The target is a DUF2188 domain-containing protein.

Target sequence: MSSERYVVLRYRDGWTVNIGADIVSLHPTEAEADQAARLKVEQAREAGRDAVFVGVLNTHTHLEEDR

Starting minibinder: SPVTVEDVERAIRRNYPDPEDRRLLRRALRESMEELKAAGASEDFVNSFLAFFIGIARMFPDDPEHARDIVRKYLRKLLEQAAAAAN

Computed backbone of the complex, before any changes:
């Protein structure tokens, strides 16, 4: 059974929460999108679903902080 | 039906008219496939990644560098999470 893979993407002038490539919500800030994604993962896990938070897949600035 | 590398190449051609943009995304695809092979990724995992790649190409037709960064980071984080779960 495949996992629900939640990602946060910068999109236009806001931030999306995606399951894979499917947009499930849009938020004005990265922090709000991150919080929403983590909540959705928590709720999915409480419902017994296999969900993971992949992360914030940000722009070029995140490549400079490489971890 | 399974998602193939040819499906991703078609999505790149469809969404990126500039040849240099196409080369950038084809390189990202090639590097990703090499990493998936080296990691021993299952067919299902590879298919889900290729579907993701197609979706990102559709979302960001005017920002190929952003699309490249997203698909590369997505794969790297998924492989990191898979390695952590094995321990």
């Amino acid at each position: 059974m495949s996992s629900e893979r939640y990602v946060v993407l910068r999109y236009r002038d806001g931030w999306t929460v995606n399951i894979g490539a499917d947009i499930v919500s849009l938020h004005p800030t990265e922090a709000e999108a991150d919080q929403a994604a983590r909540l959705k993962v928590e709720q999915a896990r409480e419902a017994g679903r296999d969900a993971v938070f992949v992360g914030v897949l940000n722009t070029h600035t995140h490549l400079e902080e490489d971890r | 039906s399974p998602v193939t590398v040819e499906d991703v190449e078609r999505a790149i051609r469809r969404n990126y008219p500039d040849p240099e943009d196409r080369r950038l995304l084809r390189r990202a695809l090639r590097e990703s496939m090499e990493e998936l092979k080296a990691a021993g990724a299952s067919e299902d995992f590879v298919n889900s990644f290729l579907a993701f790649f197609i979706g990102i190409a559709r979302m960001f037709p005017d920002d190929p560098e952003h699309a490249r960064d997203i698909v590369r980071k997505y794969l790297r984080k998924l492989l990191e999470q898979a390695a952590a779960a094995a321990n």

Every structure and binding effect below is computed, and however plausible, none has been measured.

## Candidate 1: Y74->P

The first entry is the binder's Y74->P variant, and the predicted verdict is a severely impaired binder. In the starting baseline, Y74 on helix 4 lies against the target's V7, V54 and L57. With proline, the model finds no reliable placement for the binder. Proline removes the ring covering this hydrophobic patch and tends to break helices, so both effects may contribute.

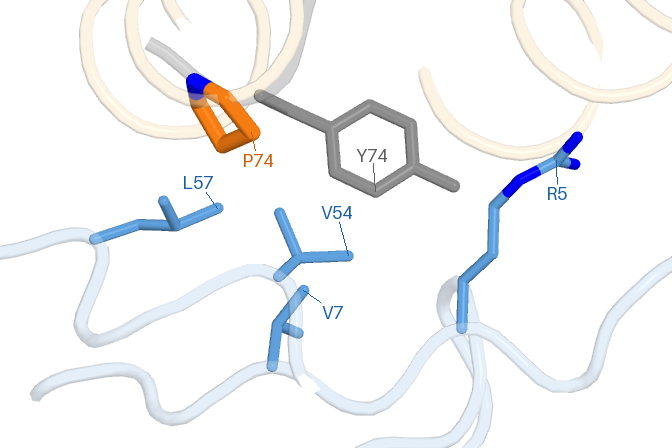
Y74->P overlaid on the earlier pose near target R5, V7, V54 and L57, with the old side chain gray, the new one orange and target residues blue. In every panel, a dashed line is a polar contact in that particular model; some don't hold up in repeat predictions, and the text doesn't count them.

## Candidate 2: E65->D

The binder bearing E65->D is predicted to stick to the target as well as the baseline does. Neither acid at this helix 4 position makes a lasting contact with the target. Shortening the side chain while keeping its charge apparently matters little here.

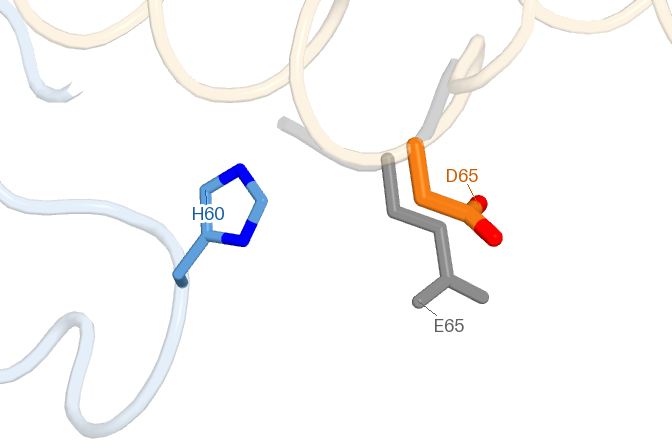
E65->D, shown with target H60.

## Candidate 3: F45->A and F52->Y

Evaluated together, F45->A and F52->Y give far weaker predicted binding than the baseline. Both sit on helix 3, where F45 rests against target R5 and F52 against target G20. The variant has no dependable docked structure. Alanine removes a broad surface, while tyrosine adds a hydroxyl that is costly to bury without a partner. Either or both could be responsible.

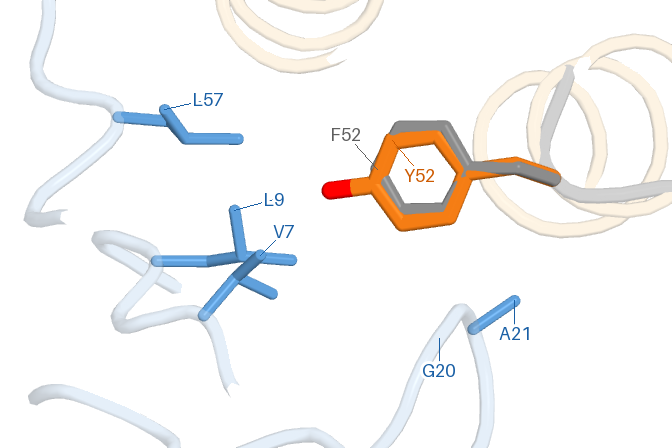
F52->Y overlaid on the earlier pose, with target V7, L9, G20, A21 and L57.

## Candidate 4: E80->R

My guess from the prediction is that E80->R leaves binding essentially unchanged. E80 on helix 4 has no persistent target partner, whereas the arginine forms a salt bridge with target D66. That pair lies near the end of the target chain, where exposure to water and flexibility may make it worth little.

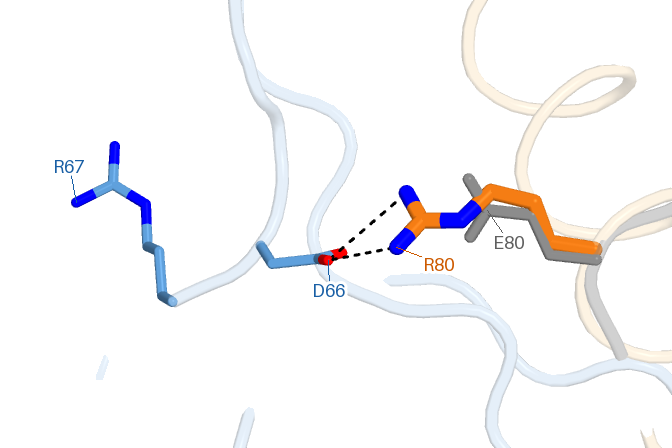
E80->R, shown with target D66 and R67.

## Candidate 5: I70->T

The I70->T variant is assessed next, and its computed binding is on par with the baseline's. I70 on helix 4 leans on target L9. The smaller, more polar threonine only grazes target L9, L57 and T59, while the binder's K77 picks up a contact with target G55. Close packing at position 70 seems dispensable. The starting design is still the baseline.

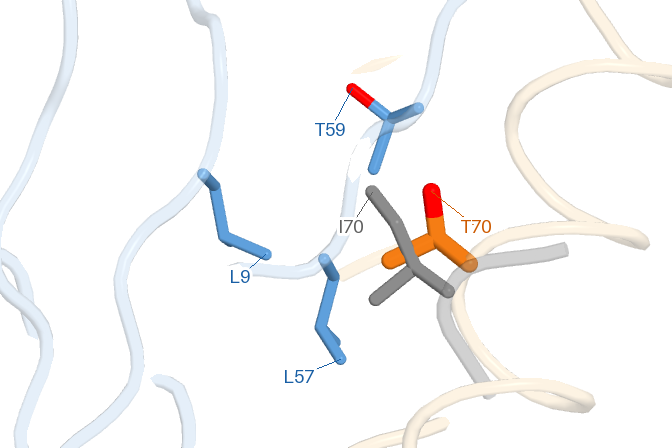
I70->T, shown with target L9, L57 and T59.

## Candidate 6: E65->R and K77->I

For the variant combining E65->R and K77->I, the predicted verdict is an improved binder. On helix 4, K77 contacts target V54 and L57. Isoleucine keeps only V54, and the binder's K73 now meets L57. Position 65, previously without a steady partner, brings an arginine close to target R67, a pairing of like charges that should not help by itself.

A nonpolar side chain plausibly suits target V54 better than lysine does, but neither change is tested alone, so the gain belongs to the pair. Both are carried into the new baseline.

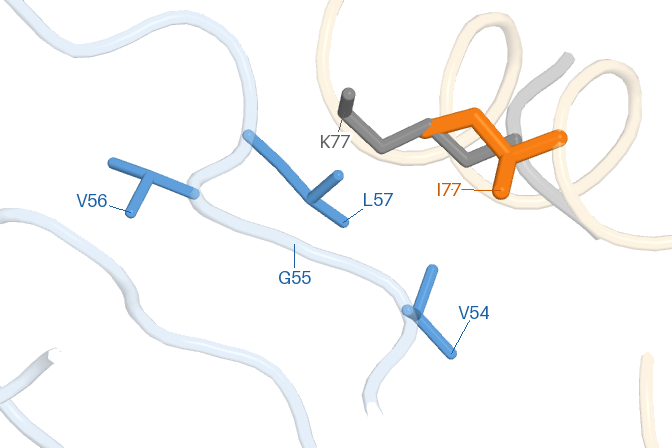
K77->I, shown with target V54, G55, V56 and L57.

## Candidate 7: Q81->E

The binder bearing Q81->E is expected to hold the target less well than the baseline. Q81 on helix 4 brushes target V52 and F53, and glutamate retains only the faint V52 contact. So small a difference hardly explains the loss. Glutamine can donate hydrogen bonds, as it does to the backbone of target F53 in the starting design, and a charged glutamate may suffer for lacking that ability.

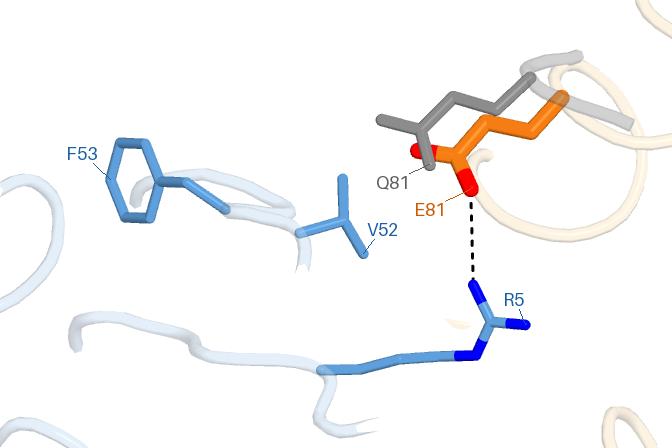
Q81->E, shown with target R5, V52 and F53.

## Candidate 8: M59->L and I70->F

With M59->L and I70->F evaluated together, predicted binding falls far below the baseline. M59 on helix 3 spans target L9, Y11 and I23, and leucine loses L9. The phenylalanine at 70 keeps target L9 and adds L57 and T59.

Helix 3 also changes its contacts. Binder D44 gains a salt bridge to target R5, and binder A51 a backbone hydrogen bond to target A21. Binder S48 trades its hydrogen bond to R5 for simple packing, and binder F52 leaves target G20 and A21. A branched leucine and a bulky ring may fit poorly around target L9, though their effects cannot be separated.

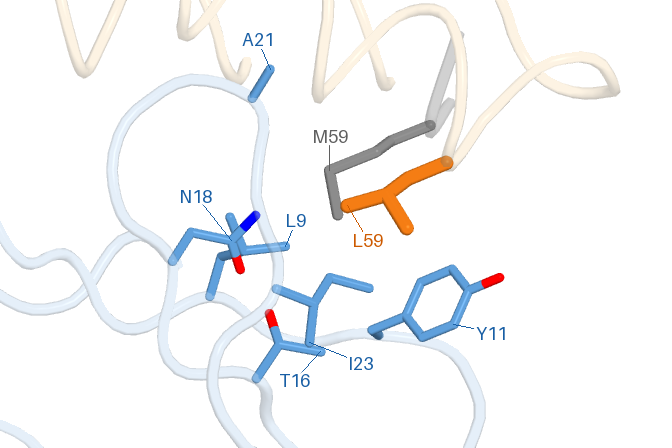
M59->L, shown with target L9, Y11, T16, N18, A21 and I23.

## Candidate 9: F45->D

Going by the model, F45->D strengthens binding. On helix 3, a ring resting on target R5 gives way to a salt bridge with it, and the neighboring binder D44 forms one too. Binder A51 now meets target G20, while binder F52 moves from target G20 and A21 to V7.

The gain could come from the charge pairing, or from helix 3 settling better once the large ring is gone. D45 joins R65 and I77 in the baseline.

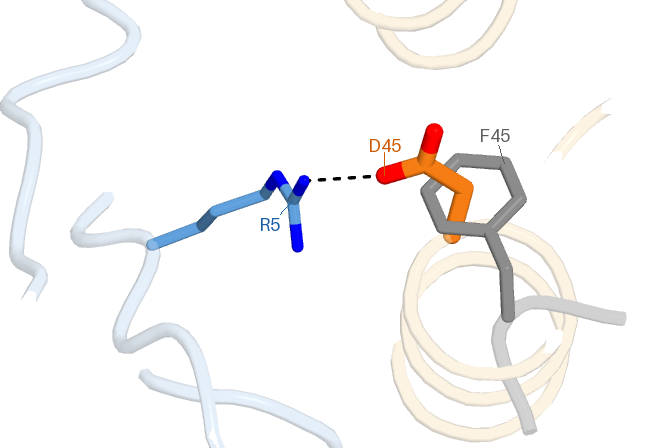
F45->D, shown with target R5.

## Candidate 10: S48->Q

Here S48->Q is assessed, and its predicted binding is level with the baseline's. S48 on helix 3 sits against target R5. The longer glutamine hydrogen-bonds to R5 and to the backbone of target S3, and binder Q81 also bonds to R5. However, binder D44 loses its salt bridge to R5, and binder I54 loses touch with target A21. The gains and losses appear to cancel, and serine stays.

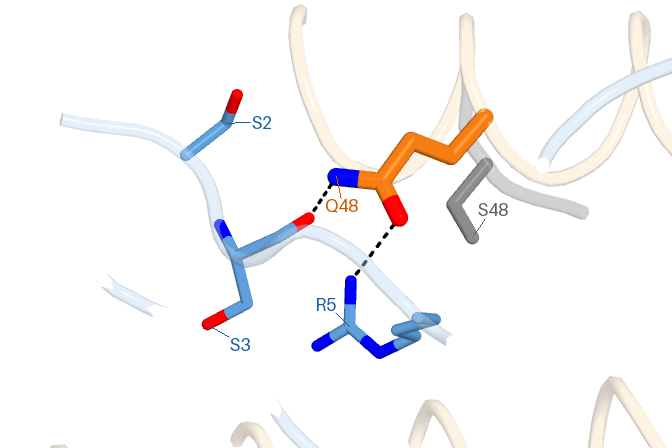
S48->Q, shown with target S2, S3 and R5.

## Candidate 11: G55->R

The entry for G55->R carries a predicted verdict of an impaired binder. G55 on helix 3 just skims target A21. Arginine hydrogen-bonds to that residue's backbone and lies against both A21 and target I23. Binder F52, H66 and I70 gain contacts with target G20, N58 and L57, respectively.

The cost is the salt bridge from binder D44 to target R5, along with the contacts of binder A51 and I54 with target G20 and A21. Glycine may let the helix approach this target loop more closely than a long side chain allows.

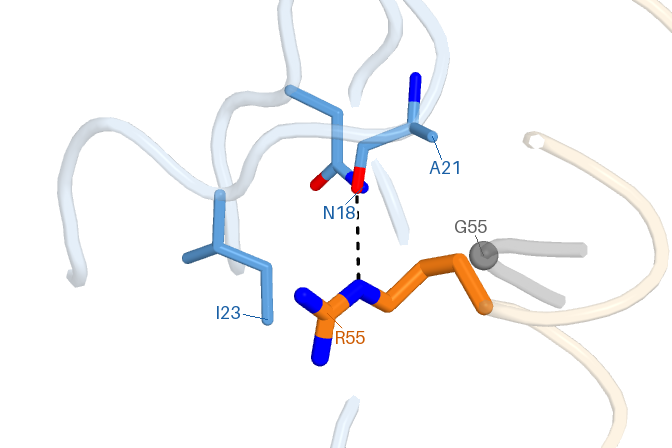
G55->R, shown with target N18, A21 and I23.

## Candidate 12: Y74->K

The binder bearing Y74->K is predicted to stick far less well than the baseline. The tyrosine's contacts with target V7, V54 and L57 are again removed, and no trustworthy complex emerges. Lysine is comfortable in helices, so helix breaking cannot readily account for both results at this position. More likely, the patch needs the ring's broad, largely nonpolar face.

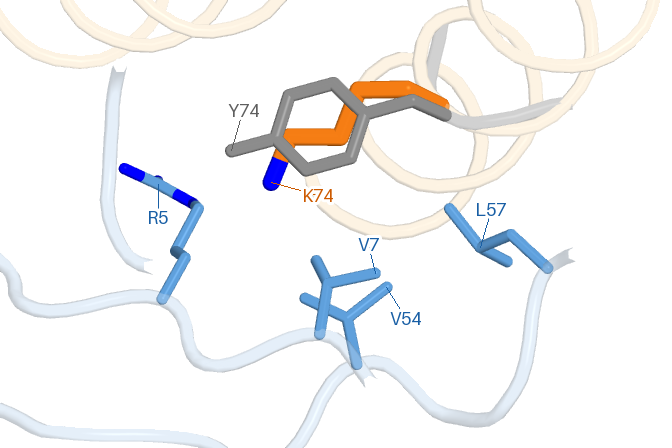
Y74->K overlaid on the earlier pose, with target R5, V7, V54 and L57.

## Candidate 13: F60->R

F60->R, once evaluated, gives much weaker computed binding than the baseline. F60, in the loop after helix 3, rests against target Y11. Arginine finds no stable partner, and binder I70 also comes away from target L9. Although arginine can stack on aromatic rings, it does not do so here, suggesting that this edge of the interface depends on the two rings meeting.

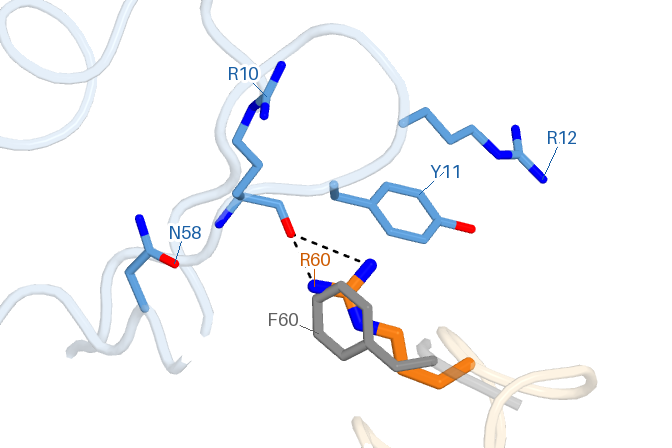
F60->R, shown with target R10, Y11, R12 and N58.

## Candidate 14: H66->F

My reading of the prediction is that H66->F greatly weakens binding. H66 on helix 4 makes only glancing contact with target N58 and T59. Phenylalanine presses more fully on T59, but the binder shifts on the target. A larger ring with no hydrogen-bonding groups may be a poor match for this polar loop, gaining a local contact at the expense of the overall fit.

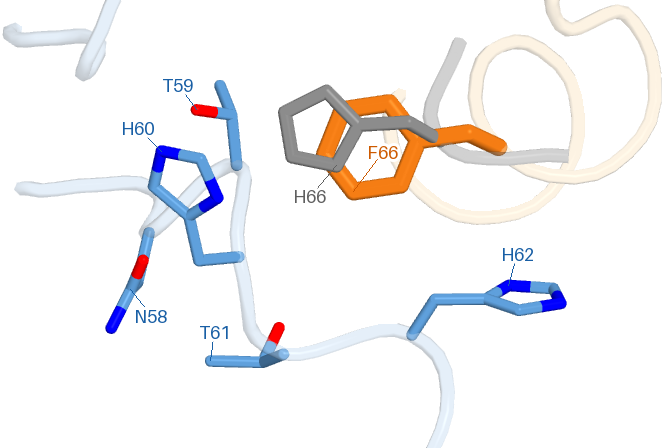
H66->F, shown with target N58, T59, H60, T61 and H62.

## Candidate 15: K73->E

It is K73->E that is assessed here, and its modelled binding matches the baseline's. Both side chains lie along target L57 from helix 4, and glutamate adds a hydrogen bond to the backbone of target N58. Binder F52 gains target L9 as binder I70 loses it. The position seems indifferent to the sign of the charge, perhaps because either side chain offers L57 a short hydrocarbon stretch. Lysine is retained.

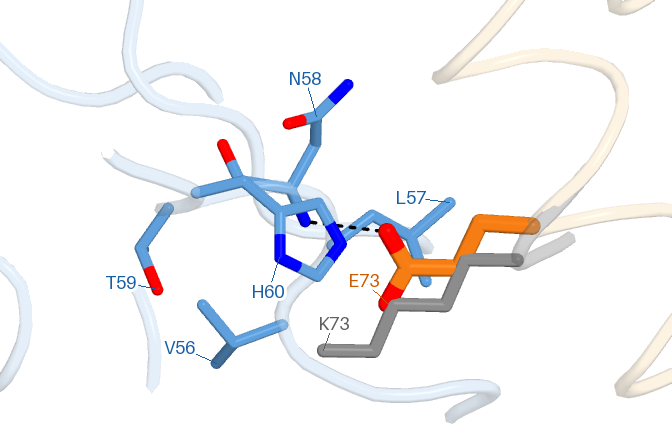
K73->E, shown with target V56, L57, N58, T59 and H60.

## Candidate 16: D45->I

For the D45->I variant, the predicted verdict is an improved binder. The salt bridge from this helix 3 position to target R5 disappears, leaving isoleucine in marginal contact with R5, and binder I70 loses target L9. These contacts do not explain the gain.

The salt bridge at 45 is evidently not required. Isoleucine is less bulky than the original phenylalanine and suits a helix better than aspartate, which could fit the order of all three, but this is speculation. I45 is carried into the baseline.

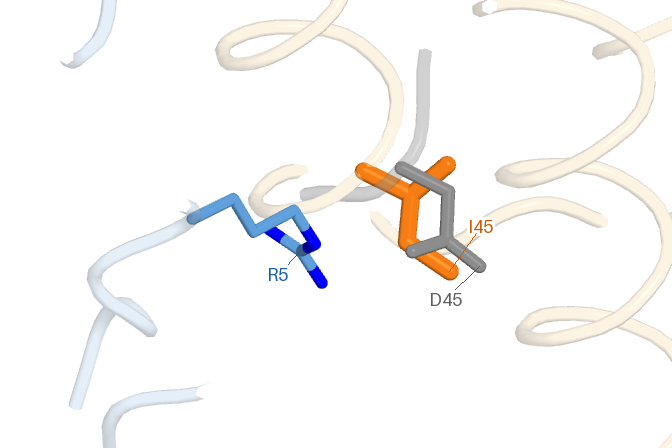
D45->I, shown with target R5.

## Candidate 17: S48->R

The binder bearing S48->R is expected to bind far worse than the baseline. Serine on helix 3 sits directly against target R5, and with arginine the model cannot settle on a binding arrangement. Since the fairly long but neutral glutamine is tolerated on an earlier baseline, repulsion from R5 is a likelier cause than length alone.

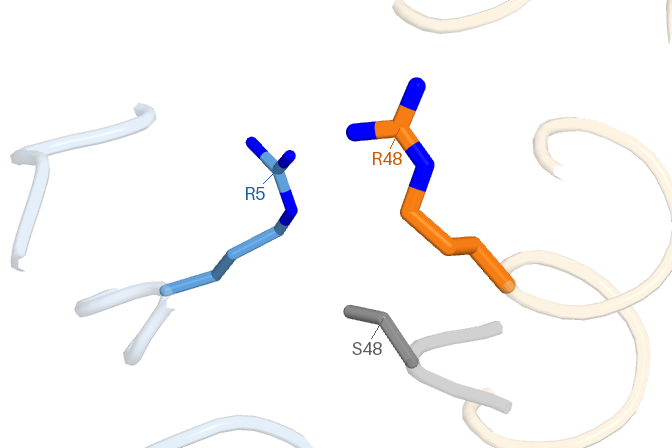
S48->R overlaid on the earlier pose, with target R5.

## The resulting design

The best design overall is candidate 16, which differs from the start by F45->I, E65->R and K77->I. It is predicted to bind far better than the starting design, and its interface is modelled with confidence.

Final sequence: SPVTVEDVERAIRRNYPDPEDRRLLRRALRESMEELKAAGASEDIVNSFLAFFIGIARMFPDDPRHARDIVRKYLRILLEQAAAAAN

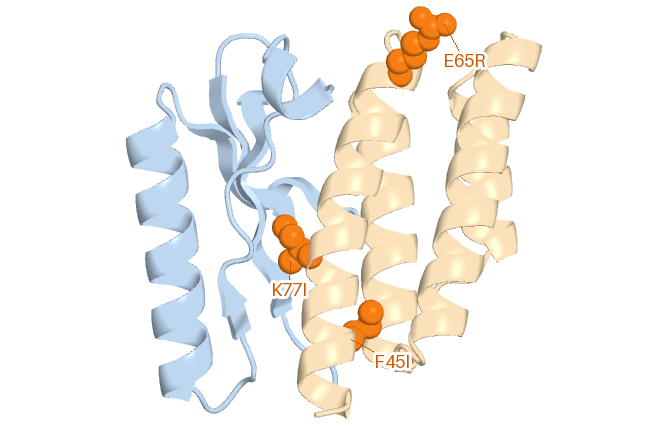
The whole final complex, with the target pale blue, the binder pale orange and the side chains that differ from the start as orange spheres.

## What this target wants

The predictions favor nonpolar cover over the target's strands. Binder Y74 spans target V7, V54 and L57, and binder F60 meets target Y11. Both appear to need their aromatic rings. Binder F52 on target V7, L9 and L57, M59 on target L9, Y11 and I23, and I77 on target V54 complete this hydrophobic surface, although these three are only ever changed in pairs with other positions.

Around target R5, the favored binder offers an acid at D44, a neutral residue at 48, packing from L78 and a hydrogen bond from Q81. Position 45 does best with isoleucine, despite scarcely reaching R5. Against the target's G20 and A21 loop, binder A51 and I54 supply the contacts, and glycine is preferred to arginine at 55. Histidine at binder position 66, finally resting on target H60, suits its polar surroundings better than phenylalanine.

The predictions argue against proline or lysine at binder position 74, arginine at 48, 55 or 60, and glutamate at 81. Positions 65, 70, 73 and 80 accept the single changes tried with little effect. An added salt bridge or hydrogen bond does not reliably improve predicted binding to this target, so preserving the hydrophobic cover and the fit of both helices comes first.